Substitutions in a nanobody against a bacterial cofactor biosynthesis protein

The target is a bacterial dinitrogenase iron-molybdenum cofactor biosynthesis domain-containing protein.

Target sequence: MSERRVRIVARDLFFRAKLEAIARAAGWTVSPSGPAAIAVVELAGKSSLELVAELAGSGVAVLAFGPHVEGELLRAARLRGAEVVPNSKVEARLKELLSEEQGTGRKL

Starting nanobody, numbered sequentially along the chain: QVQLVESGGGLVQPRGSLRLSCAASGFTGIPIRVSWYRQAPGKEREMVSTIFIRDGETNYSDSVKGRFTISRDNAKNTVYLHMNSLKPEDTAVYYCNAASARENPWGQGTQVTVSS

This is the structural model for those sequences.
């Protein structure tokens, strides 16, 4: 089975700390780089969009987040294969994703 | 064991249509999304289309927007790529990929060839 590894890429130290704590509390290993099943990416500009495309293209499940008012940036990340949420939703969504393996269905 | 199996590829004339299928089995988690990628000889693999499982939203690369449609059939655990108005530049091996918290499998690929 794949390892329970999550990669968190966030420049904002407050978001980084909160997301890492959520992952560790869920029993996941936080990885600064390398292989991971999930990546959480703060959207801040072109380089973050390029990272999203690279991660999604290699098969990683990408959760991207950014300011609610940055609709064009959010849309660009979704086009590149990330699930996208505004800043206010990223903590709750990560908690959901890290617990989904306990779900009852095997559906697409 | 987790498997994705693509089917529906083949040789088709320009402006023709094909439907690709990605049948899934053995998943233990619910995927976040299912995507179609393609790779032509000598080129990098590129995203074609994605469907997000939770809300059903879809995305398309600019090169296929308006011509391709991604959809799913929950009862069959299958995702489809409906390809219309095919062009020679759509010639590639098409792969499906599902990403979840638990597994991120790739299919073996199905060849699409659009002859001029």
């Amino acid at each position: 089975m794949s390892e329970r590894r999550v990669r968190i890429v966030a420049r904002d130290l407050f978001f980084r700390a909160k997301l890492e704590a959520i992952a560790r509390a869920a029993g996941w290993t936080v990885s600064p780089s390398g292989p991971a099943a999930i990546a959480v990416v703060e959207l801040a500009g072109k380089s973050s969009l390029e990272l999203v495309a690279e991660l999604a293209g290699s098969g990683v499940a990408v959760l991207a987040f950014g300011p609610h008012v940055e609709g064009e940036l959010l849309r660009a990340a979704r086009l590149r294969g990330a699930e996208v949420v505004p800043n206010s939703k990223v903590e709750a969504r990560l908690k959901e994703l890290l617990s989904e393996e306990q779900g009852t269905g095997r559906k697409l | 064991q987790v498997q994705l199996v693509e089917s529906g590829g083949g040789l088709v004339q320009p402006r023709g249509s094909l439907r690709l299928s990605c049948a899934a089995s053995g998943f233990t988690g619910i995927p976040i999304r299912v995507s179609w990628y393609r790779q032509a000889p000598g080129k990098e693999r590129e995203m074609v289309s994605t469907i997000f499982i939770r809300d059903g939203e879809t995305n398309y690369s600019d090169s296929v927007k308006g011509r391709f449609t991604i959809s799913r059939d929950n009862a069959k655990n299958t995702v489809y790529l409906h390809m219309n108005s095919l062009k020679p530049e759509d010639t590639a091996v098409y792969y499906c990929n599902a990403a979840s918290a638990r597994e991120n499998p790739w299919g073996q690929g199905t060849q699409v060839t659009v002859s001029s």

All structures and outcomes here are computed predictions, untested by experiment.

Step 1. Problem: In which direction does Asn59Gly, in the binder's CDR2, push predicted binding? Solution: Sharply upward, and this variant becomes the parent. Asn59 lies against target Arg78 and hydrogen-bonds to its backbone, whereas glycine only grazes target Leu79. That local loss does not explain the gain. Elsewhere, binder Phe27 acquires backbone hydrogen bonds with Gly105 and Arg106 in the target's C-terminal tail, which may outweigh it.

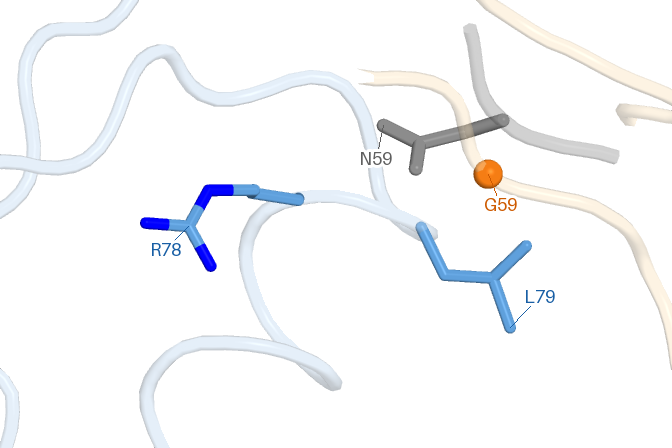
Asn59Gly beside target Arg78 and Leu79, with the old side chain gray, the new one orange and target residues blue. Each close-up shows one of several predicted models, with close polar atoms joined by dashes; the text counts only contacts that most of the models share.

Step 2. Problem: Rate Phe52Val in CDR2 with Arg102Gly in CDR3 as a modification to predicted binding. Solution: Very harmful, most likely, so the parent stays. The variant has no reliable binding pose. In the parent, Phe52 covers target Arg78, Gly81, Ala82 and Glu83, a patch that valine is probably too small to span. Binder Arg102 rests on target Gln102, so its removal may also contribute.

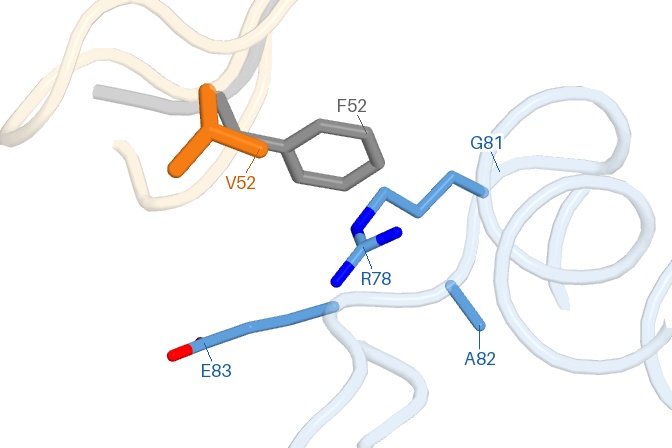
Phe52Val, overlaid on the parent's pose, with target Arg78, Gly81, Ala82 and Glu83.

Step 3. Problem: Is predicted binding lower or higher after Phe27Leu in CDR1 and Ala101Tyr in CDR3? Solution: Much lower, and neither is kept. The variant cannot be placed on the target with confidence. Leucine takes away the ring that rests on target Arg106, while tyrosine may crowd the spot where the small Ala101 meets target Ile38. Either could be responsible.

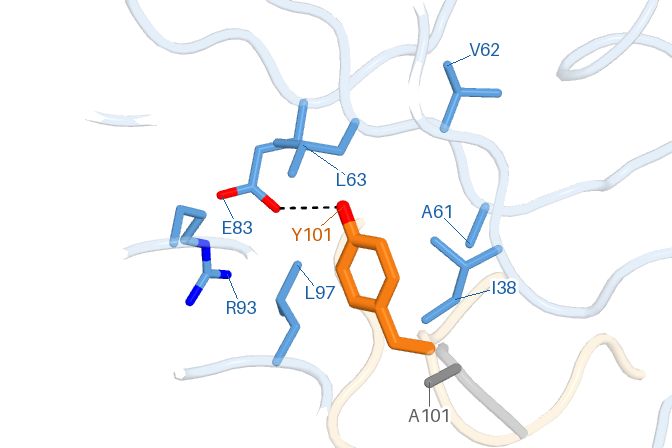
Ala101Tyr among target residues including Ile38, Ala61 and Leu97.

Step 4. Problem: In which direction do Gly59Ser in CDR2 and Ser100Thr in CDR3 push predicted binding? Solution: Steeply downward, leaving the parent in place. No dependable pose emerges. In the parent, binder Gly59 just brushes target Leu79, and Ser100 just brushes target Ala37 and Ala61. Such faint contacts do not explain the drop, although threonine's branched side chain might alter the shape of CDR3.

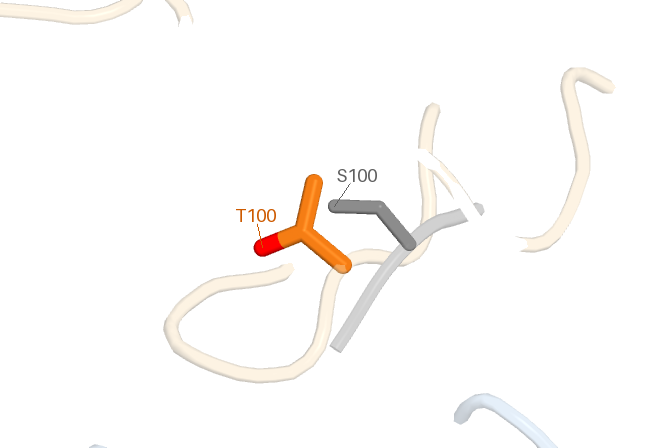
Ser100Thr, with no target residue close enough to be drawn.

Step 5. Problem: Rate Arg102Ile, in CDR3, for its effect on predicted binding. Solution: Very harmful, most likely, and it is discarded. Binder Arg102 leans on target Gln102 but also sits near the like charge of target Arg4. Isoleucine removes that repulsion, yet the pose becomes uncertain. Losing the charge is therefore not enough, and the position may need a side chain with more reach or with hydrogen-bonding ability.

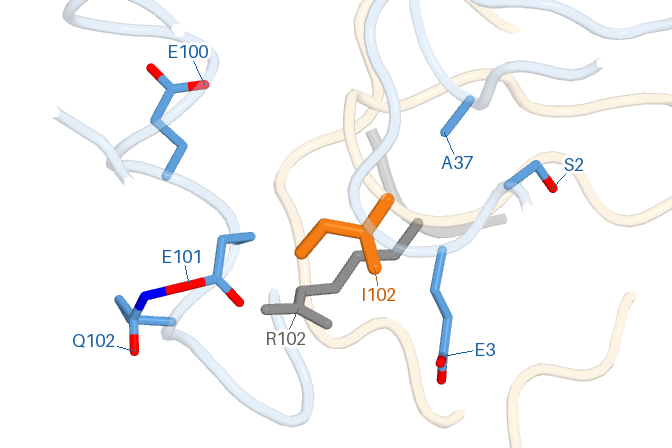
Arg102Ile near target residues including Glu3, Glu100 and Gln102.

Step 6. Problem: Is predicted binding lower or higher after Thr28Ile in CDR1 and Gly59Asn in CDR2? Solution: Lower, so the parent stays. Asn59 recovers its hydrogen bond to the backbone of target Arg78, and binder Glu57 forms a salt bridge with that arginine. However, Ile28 keeps neither threonine's contact with target Gln102 nor its backbone bond with target Gly103. Binder Phe27 also loses its backbone bonds to the tail. The looser hold on the tail may be the cost, though either substitution could cause it.

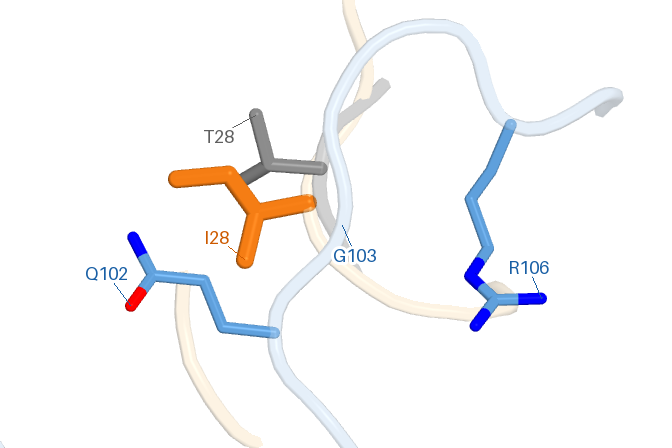
Thr28Ile beside target Gln102, Gly103 and Arg106.

Step 7. Problem: In which direction do Phe27Tyr in CDR1 and Arg102Tyr in CDR3 push predicted binding? Solution: Upward, and both join Gly59 in the new parent. Tyr102 nestles against target Arg4, Trp28, Glu100 and Gln102 and hydrogen-bonds to the backbone of target Glu100. A large, neutral ring with a hydroxyl plausibly suits this partly aromatic, partly charged surface, and it avoids repelling Arg4. Tyr27 gives up phenylalanine's hold on target Arg106 and only skims target Thr104 and Gly105. The contacts point to Tyr102, but neither substitution is tested alone.

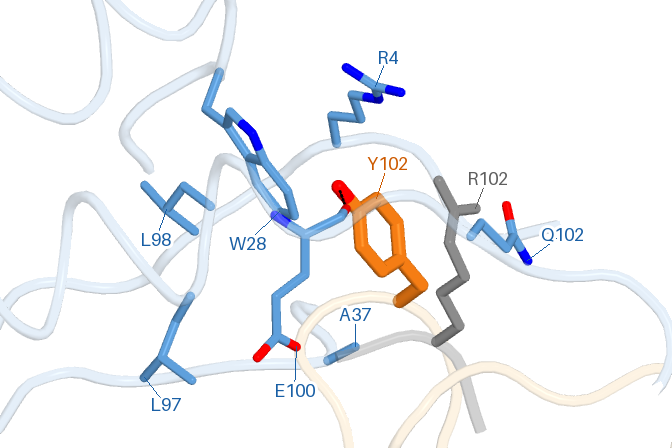
Arg102Tyr with target residues including Arg4, Trp28, Glu100 and Gln102.

Step 8. Problem: Rate Pro31Ile, in CDR1, as a modification to predicted binding. Solution: Neutral, most likely, and the parent keeps proline. Both side chains rest on target Leu108, so a nonpolar surface here may matter more than proline's rigidity. Other contacts are traded: binder Ile30 reaches target Glu96 and Leu97, while binder Ile32 leaves target Ala61.

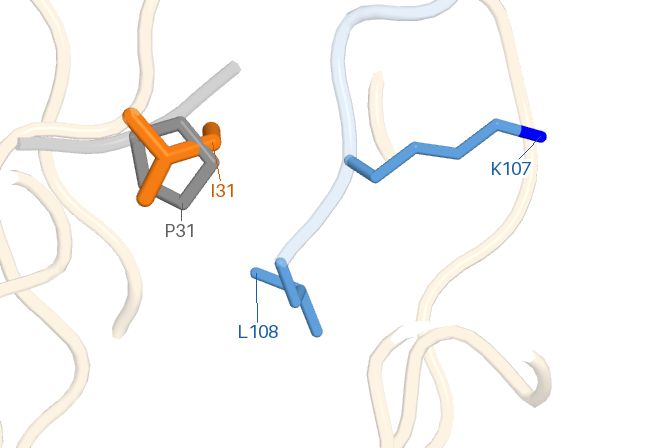
Pro31Ile beside target Lys107 and Leu108.

Step 9. Problem: Is predicted binding lower or higher after Thr28Ser in CDR1 and Ser100Glu in CDR3? Solution: Far lower, and both are dropped. The variant finds no convincing pose. Thr28 bonds to target Gly103 through its backbone, which serine could in principle also do. Glutamate puts a long, charged side chain where serine only grazes target Ala37 and Ala61, neither of which offers a countercharge. That makes it the likelier cause, though this is unproven.

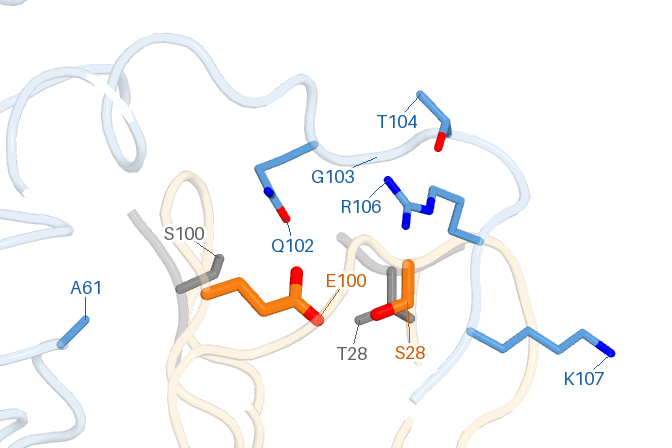
Thr28Ser and Ser100Glu with target residues including Ala61, Gln102 and Gly103.

Step 10. Problem: In which direction do Gly59Leu in CDR2 and Ser100Asp in CDR3 push predicted binding? Solution: Far downward, so the parent is unchanged. The pose is too uncertain to show new contacts. Leucine adds bulk where binder Gly59 hardly meets target Leu79, and aspartate brings charge near target Ala37 and Ala61. Threonine, glutamate and aspartate at binder position 100 all accompany large losses, suggesting that serine's small size matters, but each comes with a second substitution.

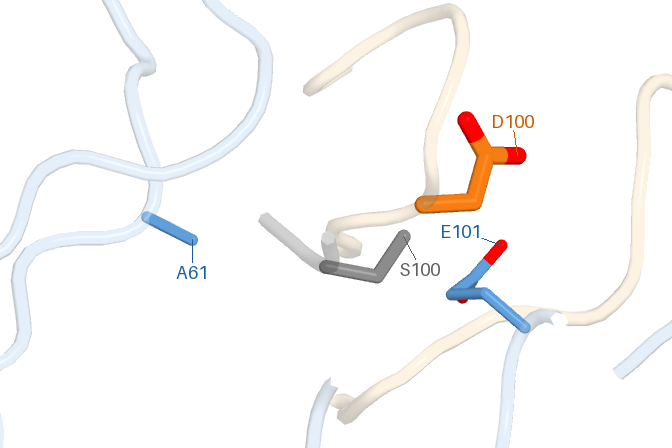
Ser100Asp near target Ala61 and Glu101.

Step 11. Problem: Rate Tyr27Phe in CDR1 with Arg54Ser in CDR2 for their effect on predicted binding. Solution: Harmful, most likely, and neither is carried forward. Phe27 settles on target Arg106 and Leu108, a fuller contact than tyrosine's light touch on target Thr104 and Gly105. Ser54 removes a positive charge near target Arg93 but scarcely reaches that residue or target Glu83. Both changes look helpful in part, so the contacts do not readily explain the loss.

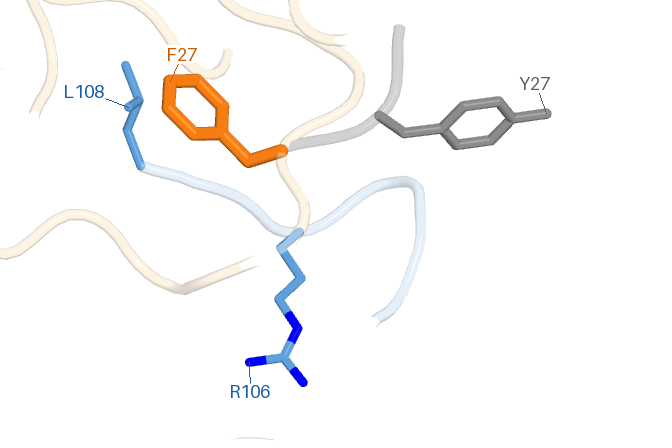
Tyr27Phe beside target Arg106 and Leu108, with the parent overlaid on the variant's pose.

Step 12. Problem: Is predicted binding lower or higher after Gly26Leu in CDR1 and Gly59Asn in CDR2? Solution: Much higher, giving a new parent with Leu26, Tyr27, Asn59 and Tyr102. Gly26 has no lasting contact, whereas leucine lies along target Gly105, Arg106 and Lys107, whose long side chains offer nonpolar surface despite their charged tips. Binder Tyr27 also gains contact with target Leu108. Asn59 again hydrogen-bonds to the backbone of target Arg78, and binder Glu57 regains its salt bridge to that residue. Since Asn59 is on the weaker side in steps 1 and 6, leucine may be what lets the binder hold both the tail and Arg78.

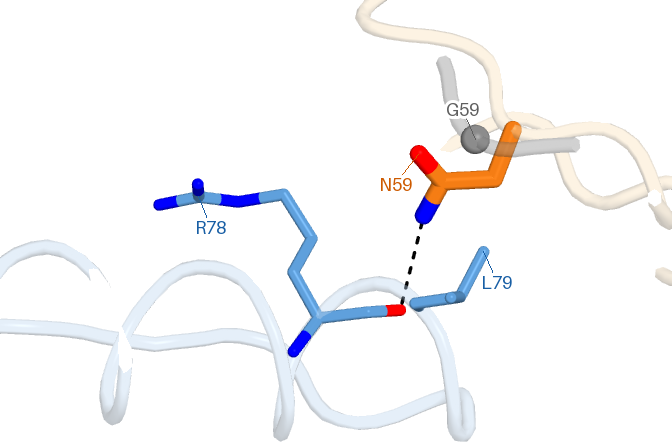
Gly59Asn beside target Arg78 and Leu79.

Step 13. Problem: In which direction do Asn59Phe in CDR2 and Asn104Ile in CDR3 push predicted binding? Solution: Sharply downward, and the parent stands. No trustworthy pose remains. Both asparagines hydrogen-bond to the target's backbone, Asn59 at target Arg78 and Asn104 at target Ala37 and Gly59. Neither new side chain can make such bonds. Glycine is tolerated at binder position 59, so the likelier problems are phenylalanine's bulk or the loss of Asn104.

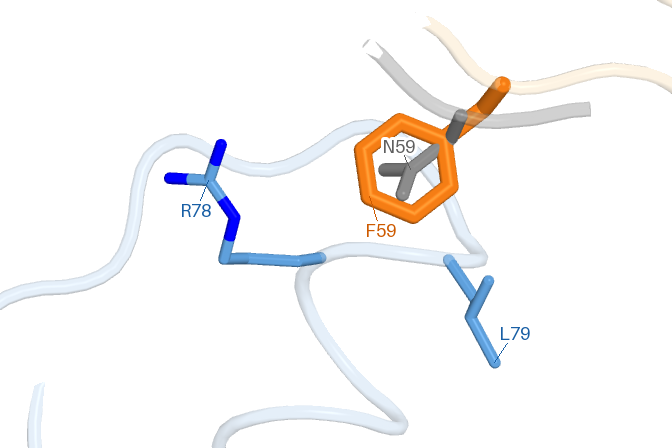
Asn59Phe beside target Arg78 and Leu79.

Step 14. Problem: Rate Leu26Gly in CDR1 with Ala101Pro in CDR3 as a modification to predicted binding. Solution: Very harmful, most likely, so both are set aside. Pro101 keeps alanine's contacts with target Trp28 and Ile38 and adds target Leu97. Gly26, however, loses leucine's hold on the tail. Binder Tyr27 and Ala75 also lose their backbone bonds to target Arg106 and Lys107. This supports a role for Leu26 in securing the tail, although proline could also strain CDR3.

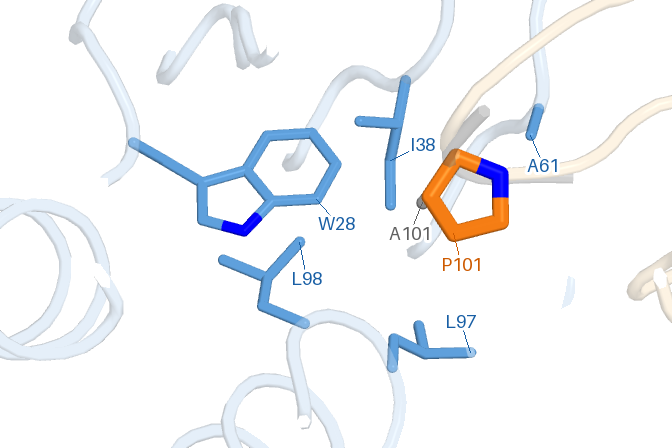
Ala101Pro among target residues including Trp28, Ile38 and Leu97.

Step 15. Problem: Is predicted binding lower or higher after Leu26Ser and Gly29Glu, both in CDR1? Solution: Lower, and the parent is retained. Of leucine's partners, the shorter serine keeps only target Gly105. Glu29 hydrogen-bonds to target Gln102, whereas glycine merely brushes target Arg106. Farther away, binder Glu57 loses its salt bridge to target Arg78. The new polar contact apparently does not make up for these losses.

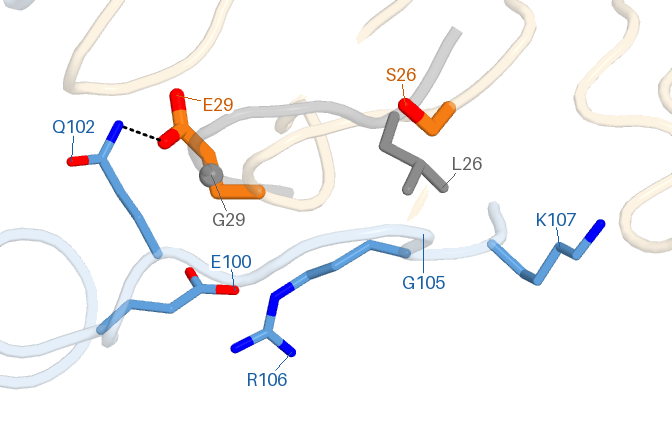
Leu26Ser and Gly29Glu with target residues including Gln102, Gly105, Arg106 and Lys107.

Step 16. Problem: In which direction do Leu26Arg in CDR1 and Ser100Lys in CDR3 push predicted binding? Solution: Steeply downward, so neither is adopted. The binder has no well-defined position on the target. Arginine replaces leucine's nonpolar contact with a positive charge beside target Arg106 and Lys107, which probably repel it. Lysine adds length and charge where Ser100 lightly meets target Ala37 and Ala61. Either could account for the loss.

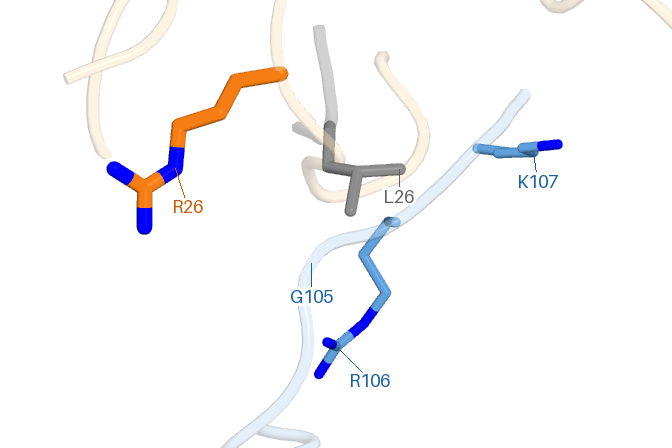
Leu26Arg, overlaid on the parent's pose, with target Gly105, Arg106 and Lys107.

The best design comes from step 12 and differs from the start by Gly26Leu, Phe27Tyr and Arg102Tyr. It is predicted to bind far better than the starting nanobody, with a confidently modelled interface.

Final sequence: QVQLVESGGGLVQPRGSLRLSCAASLYTGIPIRVSWYRQAPGKEREMVSTIFIRDGETNYSDSVKGRFTISRDNAKNTVYLHMNSLKPEDTAVYYCNAASAYENPWGQGTQVTVSS

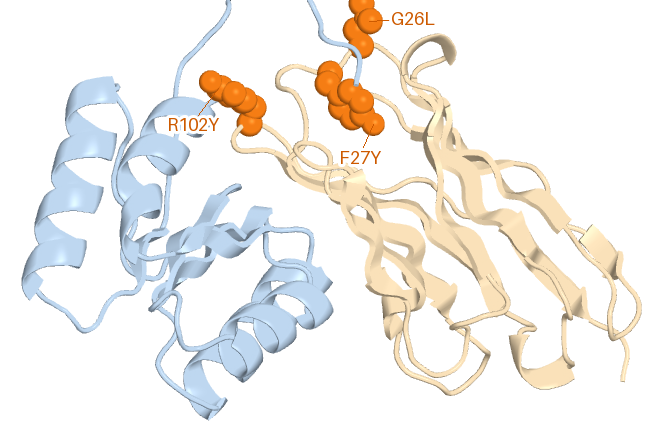
The whole final complex, with the target pale blue, the binder pale orange and the side chains that differ from the start shown as orange spheres.

The predictions favor a binder that holds the target's tail, Gly105 to Leu108, along with its folded body. For the tail, they favor leucine at binder position 26, an aromatic ring at 27 and a nonpolar residue at 31. Against the body, they favor tyrosine at binder position 102 beside target Trp28, and they retain the small Ala101 against target Ile38. Binder Phe52 covers the patch from target Arg78 to Glu83, while Glu57 pairs with Arg78 and, alongside Leu26, Asn59 bonds to its backbone. Binder Arg33, Tyr37 and Asn104 supply further hydrogen bonds to the target's backbone, though none is tested alone.

The clearest thing to avoid is isoleucine at binder position 102. With less certainty, because these substitutions come in pairs, the predictions also disfavor a small or positively charged residue at 26, a smaller one at 52, bulky side chains at 59 and 101, a nonpolar one at 104, and anything larger than serine at 100.